Designing a minibinder against a Spirosoma YD repeat-containing protein

The target was a YD repeat-containing protein from Spirosoma.

Target sequence: MNRSLFWLALLIVAAPTCFAQRVIYSSQLISQSYQGPAIKKIRPPGRFSSTLTVKYTDGRKQVVPRDSIWGYEDARGRLYRYYKHEFYRVTAVSDLVRYVVTRSNGRGVVNTRYFSRDFDSALYWGKAKARRDSSQAH

Starting binder sequence: SEEELRRIEKAIERLAEAGERGELDPASGAAFFLARLFAKSRIRSLERRERYLQFIANVFPDEVAPFLQ

Co-folded model of the target and the binder:
């Protein structure tokens, strides 16, 4: 039997995800360009840092300008955009790109919704009503 | 070009359909996520549709290529 879906599903559950994390560079939005090797970790920079650090699966580290990064794909295939010191998870695309940030405030989990007109335009907490929902988002 | 964008659009639709059938390589996760959102979206602006298609094709070329013509 070729590689069965059962064995593939079992490996995904028992091992690291079958998806490699990858960095998405701002230049890729304009034209196809270099796809770098799989990353292990990317950390948002401090508020005043002009760079961020990408750690690769082979242990190598690379320091890159923070404005060269659009975002990243995580190991579960979720897409995150980097903007002003934070990563925002892309949740929907329609006439606007929609993002969610999940934060803990010590009493619960709060989801905050952000928008942008395009994949490379400024993010804003738009005219859509802010959610006053202190419940968790899963 | 308009013809190239049409080819990309059809490829992305095929990618989404393959993903719905469970036929995609596991490494196609984010590409499938975006392709599925595109297929279900009601984007009214032609410019926005083109930007979305171009984003997927530029960022996930290896995932889209098998579905081009």
């Amino acid at each position: 039997m070729n590689r069965s879906l059962f064995w593939l599903a079992l490996l995904i559950v028992a091992a690291p995800t079958c998806f490699a994390q990858r960095v998405i560079y701002s230049s890729q939005l304009i034209s196809q360009s270099y796809q770098g090797p799989a990353i292990k970790k990317i950390r948002p920079p401090g508020r005043f840092s002009s760079t961020l650090t990408v750690k690769y699966t082979d242990g190598r580290k690379q320091v890159v300008p923070r404005d060269s990064i659009w975002g990243y794909e995580d190991a579960r295939g979720r897409l995150y955009r980097y903007y002003k010191h934070e990563f925002y998870r892309v949740t929907a695309v329609s006439d606007l790109v929609r993002y969610v940030v999940t934060r803990s405030n010590g009493r619960g989990v709060v989801n905050t919704r952000y928008f942008s007109r395009d994949f490379d335009s400024a993010l804003y907490w738009g005219k859509a009503k802010a959610r006053r929902d202190s419940s968790q988002a899963h | 070009s308009e013809e190239e964008l049409r080819r990309i659009e059809k490829a992305i639709e095929r990618l989404a359909e393959a993903g719905e059938r469970g036929e995609l390589d596991p490494a196609s996760g984010a590409a499938f996520f975006l392709a599925r959102l595109f297929a279900k979206s009601r984007i009214r602006s032609l410019e926005r549709r083109e930007r979305y298609l171009q984003f997927i094709a530029n960022v996930f070329p290896d995932e889209v290529a098998p579905f081009l013509q």

All structures and binding effects described here were computed, not measured.

The first variant, A30H in binder helix 2, greatly underperformed the starting design in silico. Alanine had rested against target E73 and G77, with a backbone hydrogen bond to E73. With histidine, no reliable binding position emerged, suggesting that the ring was too bulky for so close an approach.

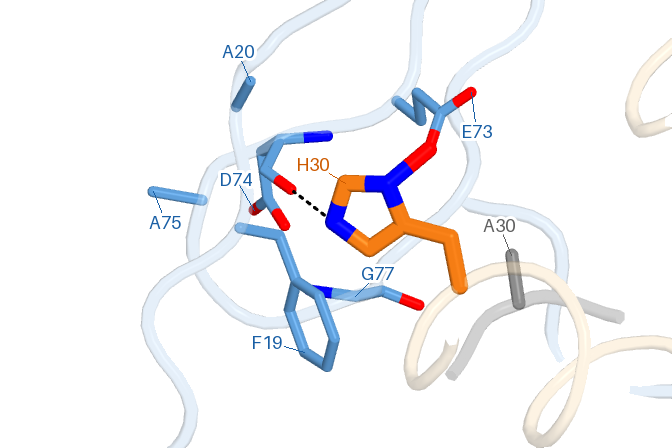
A30H near target E73, D74 and G77, with the old side chain gray, the new one orange and target residues blue. Throughout, dashed lines are the polar contacts of just the one model drawn; the description keeps to bonds found in a majority of the models.

I12V, in helix 1, strengthened predicted binding. Neither isoleucine nor the smaller valine kept a consistent contact with the target, so the contacts did not explain the gain. This variant became the parent, the design on which further mutations were made.

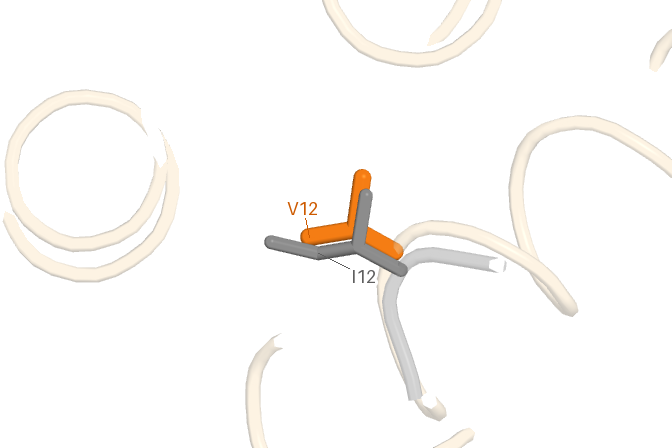
I12V, with no target residue near enough to be shown.

L37Q, in helix 2, outperformed the parent in silico and was carried forward. Leucine had lain against target A92. Glutamine preserved that contact and added a hydrogen bond to the backbone of target V93, while binder S41 gained contact with target S94. The amide probably helped by satisfying a polar backbone group on this strand, which leucine could not do.

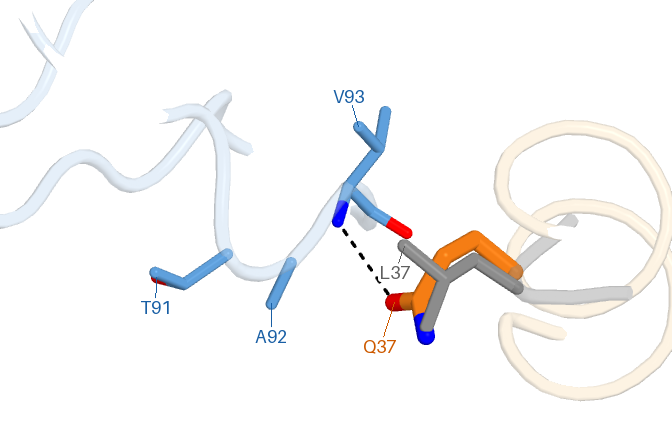
L37Q beside target T91, A92 and V93.

With D25L+F38L+Y52A+D62Q, predicted binding was stronger, and all four mutations joined the parent. In helix 3, binder Y52 had packed against target V93 and F119, whereas alanine only grazed F119. Binder L38 now brushed V93, binder Q37 packed against it, and binder S41 hydrogen-bonded to its backbone. Binder position 25 still had no lasting contact, and position 62 stayed on target Q35. Removing the tyrosine may have let neighbors settle around V93, offsetting lost contacts with target R22, but no mutation was tested alone.

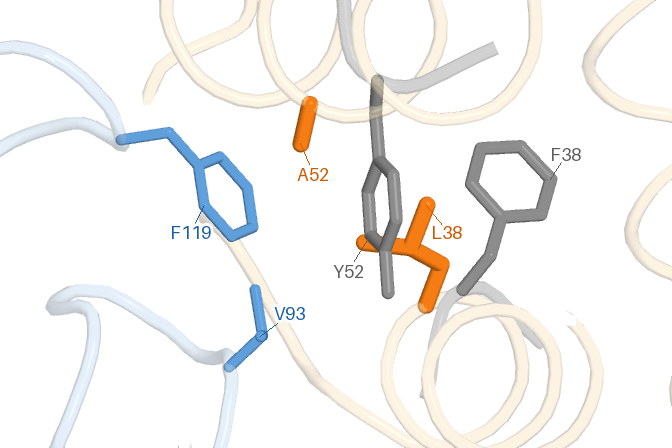
Y52A and F38L with target V93 and F119.

A30M made predicted binding much weaker. The parent's alanine touched target E73 and L79 and shared a backbone hydrogen bond with target G77. Methionine retained only L79, and nearby binder residues S28, F33 and L34 each lost an interaction. Like histidine, the larger side chain probably kept helix 2 from sitting close.

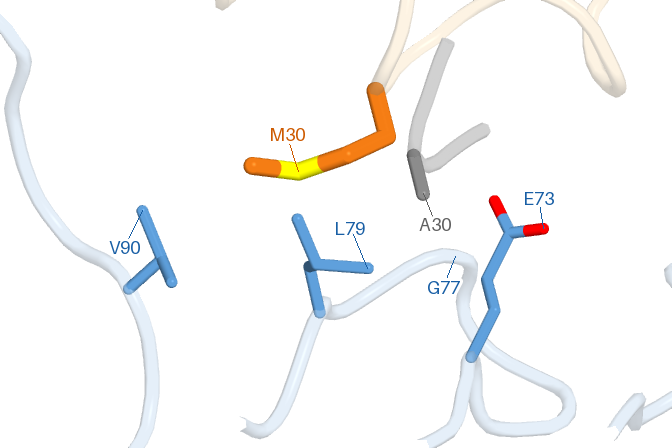
A30M among target E73, G77, L79 and V90.

N58G, in helix 3, underperformed in silico. Asparagine had contacted target L29 and S31 and hydrogen-bonded to the L29 backbone, while its own backbone paired with that of target S33. Glycine merely skimmed target Q28, and the binder shifted. The asparagine therefore seemed to help hold this end of the helix in place.

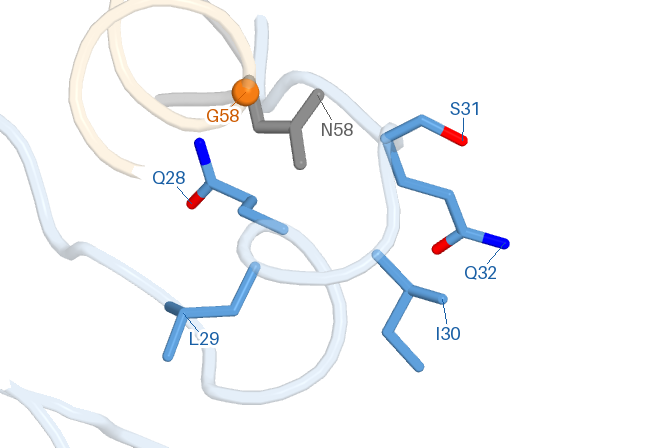
N58G alongside target Q28, L29 and S31.

For P26L+S41Q+F55V+P61K, predicted binding was far weaker. In the parent, S41 engaged target V93 and S94, F55 sat against target L29, W70 and F119, and the prolines made only glancing contact. The variant could not be placed reliably on the target. Losing the aromatic ring was a plausible cause, though its effect could not be separated from the others.

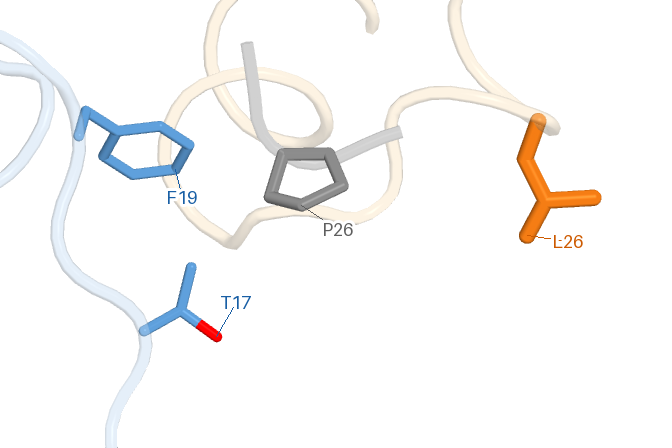
P26L near target T17 and F19, with the variant superimposed on the parent's pose.

R42I+R48K+V59G+P61A underperformed by a wide margin in silico. Binder R48, in helix 3, had formed a salt bridge with target D118 and hydrogen bonds to the backbones of target D95 and R117. Binder V59 had covered target I24 and Q28, while binder R42 and P61 were peripheral. No dependable complex was predicted. Lysine's lesser hydrogen-bonding capacity and the loss of valine's packing may both have contributed.

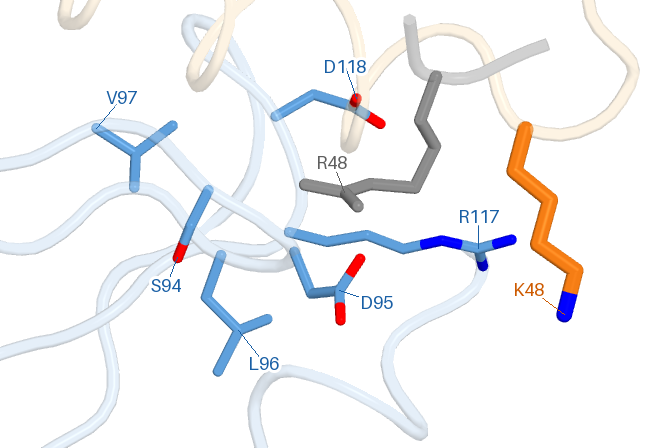
R48K near target D95, R117 and D118, with the variant overlaid on the parent's pose.

L34G, in helix 2, weakened predicted binding. Leucine had reached the hydrophobic side chains of target L79 and F119, whereas glycine made no persistent contact. The likely cost was uncovered nonpolar surface, perhaps together with a more flexible helix.

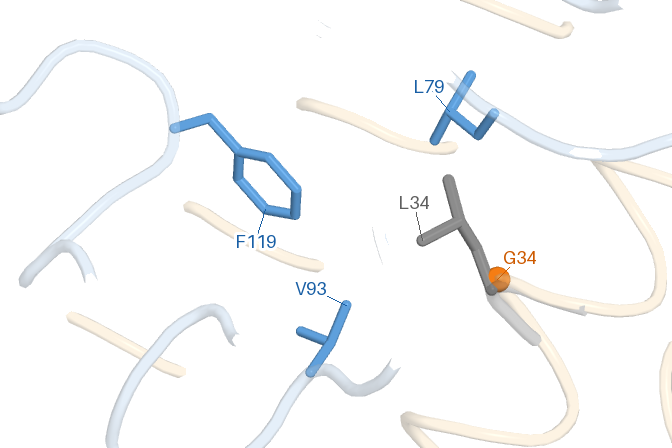
L34G with target L79, V93 and F119.

L25D+Q37L+A52Y+Q62D, which restored four starting residues, greatly underperformed the parent in silico. Binder position 37 lost its hydrogen bond to target V93, and position 62 left target Q35. The tyrosine packed against target V93, V97 and F119 and bonded to the backbone of target S94, but binder L34 lost its contact with F119. The result agreed with the earlier benefit of Q37 without isolating it, and showed that a well-connected tyrosine did not guarantee a better design.

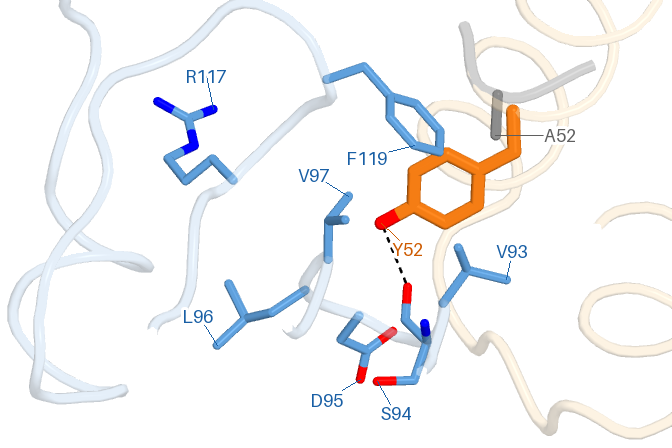
A52Y among target V93, S94, V97 and F119.

Predicted binding was weaker with A27V+L34V+I43F+N58A. Binder V34 hardly reached target L79, and binder A58 lacked asparagine's hydrogen bonds. In the binder's loops, F43 added contact with target V93, while position 27 still only brushed target F19. Shortening residues 34 and 58 probably outweighed any gain, in line with the glycine variants at both sites.

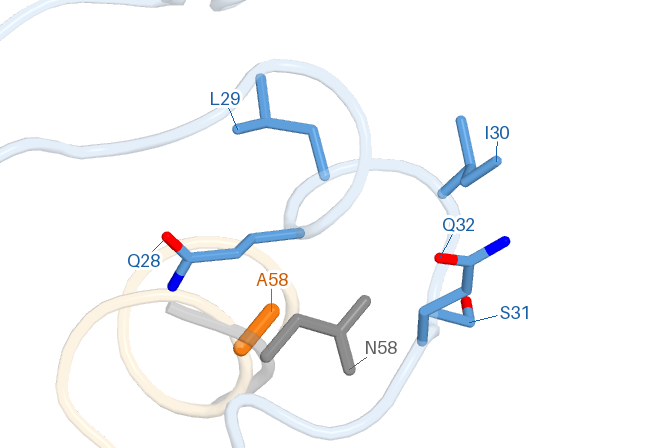
N58A beside target Q28, L29 and S31.

F33Y, in helix 2, underperformed in silico. Phenylalanine had lain across target V90 and T91. Tyrosine stayed on T91 and hydrogen-bonded to its backbone but gave up V90, and binder Q37 lost contact with target A92. Accommodating the hydroxyl apparently cost more in packing than the new bond returned.

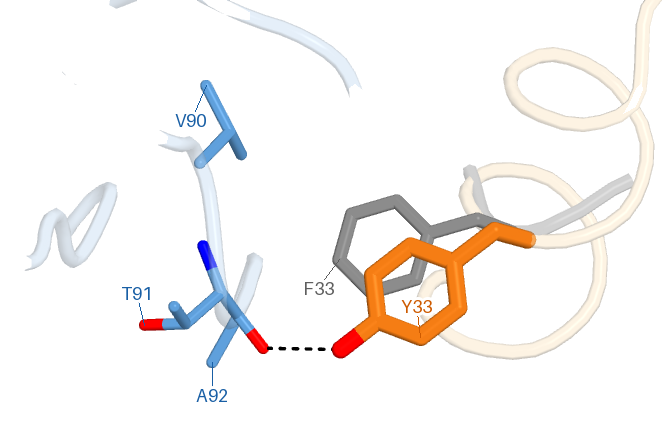
F33Y against target V90, T91 and A92.

P26W, in the loop before helix 2, gave much weaker predicted binding. Proline had only grazed target F19, yet the variant had no trustworthy placement. So faint a contact did not explain the loss. Proline's rigidity may have shaped the loop, or a large replacement may not have fitted.

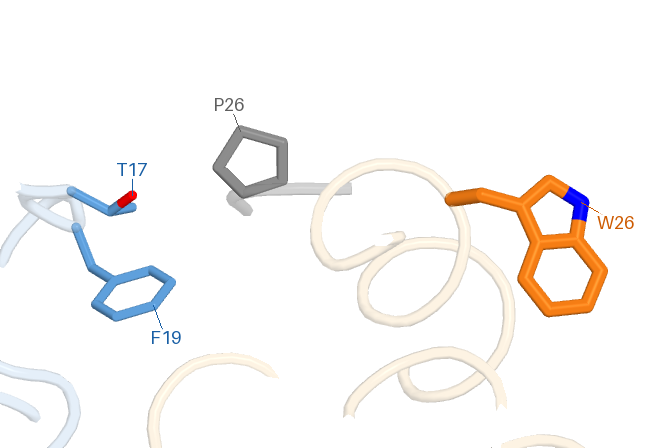
P26W near target T17 and F19, with the variant superimposed on the parent's pose.

F55I, in helix 3, underperformed severely in silico. Isoleucine still touched target L29 and F119 but no longer reached target W70, and binder S41 and N58 lost hydrogen bonds to the target backbone. Hydrophobicity alone seemed insufficient here, and the reach and flat face of the ring probably mattered.

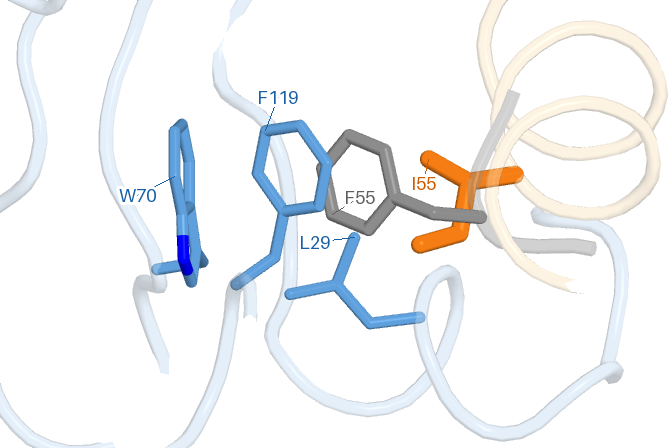
F55I with target L29, W70 and F119.

P26F+L34F+S41G+F55L left predicted binding far weaker. No convincing complex was obtained, so the new contacts could not be read. The variant replaced binder P26, L34 and F55, each already sensitive to a single mutation, and removed the serine beside target V93 and S94. Whether position 34 could accept phenylalanine alone remained open.

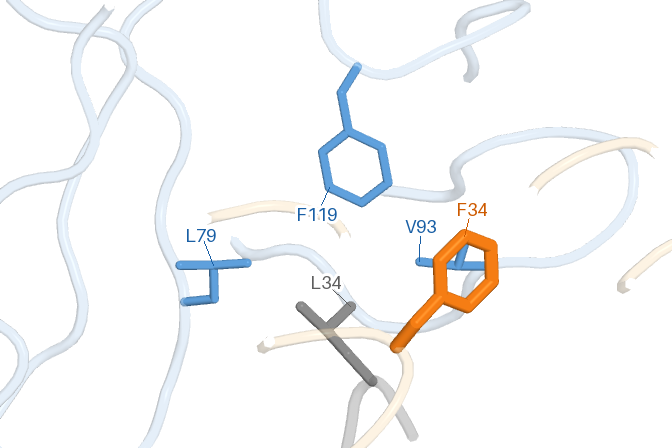
L34F near target L79, V93 and F119.

I43N+R44Y+N58W+P61Q also underperformed heavily in silico. The parent's loop residues I43 and R44 had met target S94 and D95, respectively, and its N58 had bonded to the backbone of target L29. The variant's position was too uncertain to interpret. Disturbing both ends of helix 3 may have been responsible, but no single mutation could be blamed.

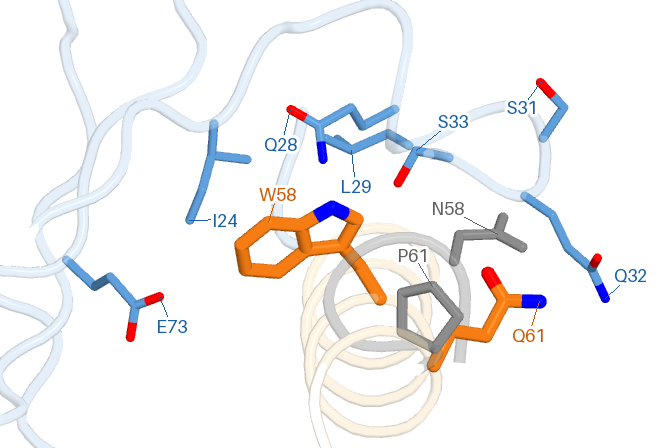
N58W and P61Q near target Q28, L29, S31 and S33, with the variant overlaid on the parent's pose.

With P61M, in helix 4, predicted binding was weaker. A light touch on target S33 gave way to one on target Q28, and the binder sat differently. These marginal contacts explained little, so proline's value may have lain in shaping the turn out of helix 3.

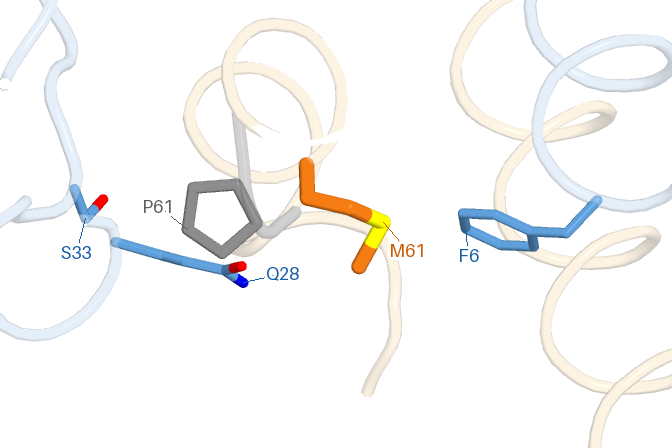
P61M with target F6, Q28 and S33.

The best design overall carried I12V+D25L+L37Q+F38L+Y52A+D62Q. Its predicted binding was far stronger than that of the starting design, and its interface was modelled with confidence.

Final binder sequence: SEEELRRIEKAVERLAEAGERGELLPASGAAFFLARQLAKSRIRSLERRERALQFIANVFPQEVAPFLQ

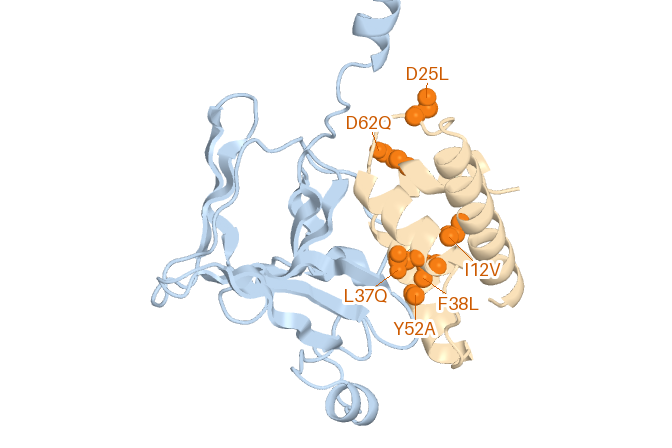
The whole final complex, with the target pale blue, the binder pale orange and side chains that differ from the start as orange spheres.

The predictions favored a binder that combined fitted hydrophobic packing with hydrogen bonds to the target's backbone. On helix 2, that meant a small alanine at 30 near target G77, phenylalanine at 33 over target V90 and T91, leucine at 34 against target L79 and F119, and glutamine at 37 bonding to target V93. On helix 3, it meant an aromatic ring at 55 reaching target W70 and asparagine at 58 bonding to target L29. Binder S41, I43, R44 and R48 engaged the target's V93 to D95 stretch, and binder R48 and R51 paired with target D118, although none of these was tested singly.

The predictions disfavored bulk at binder position 30, an added hydroxyl at 33, shorter side chains at 34 or 58, an aliphatic residue at 55, and larger residues in place of the prolines at 26 and 61.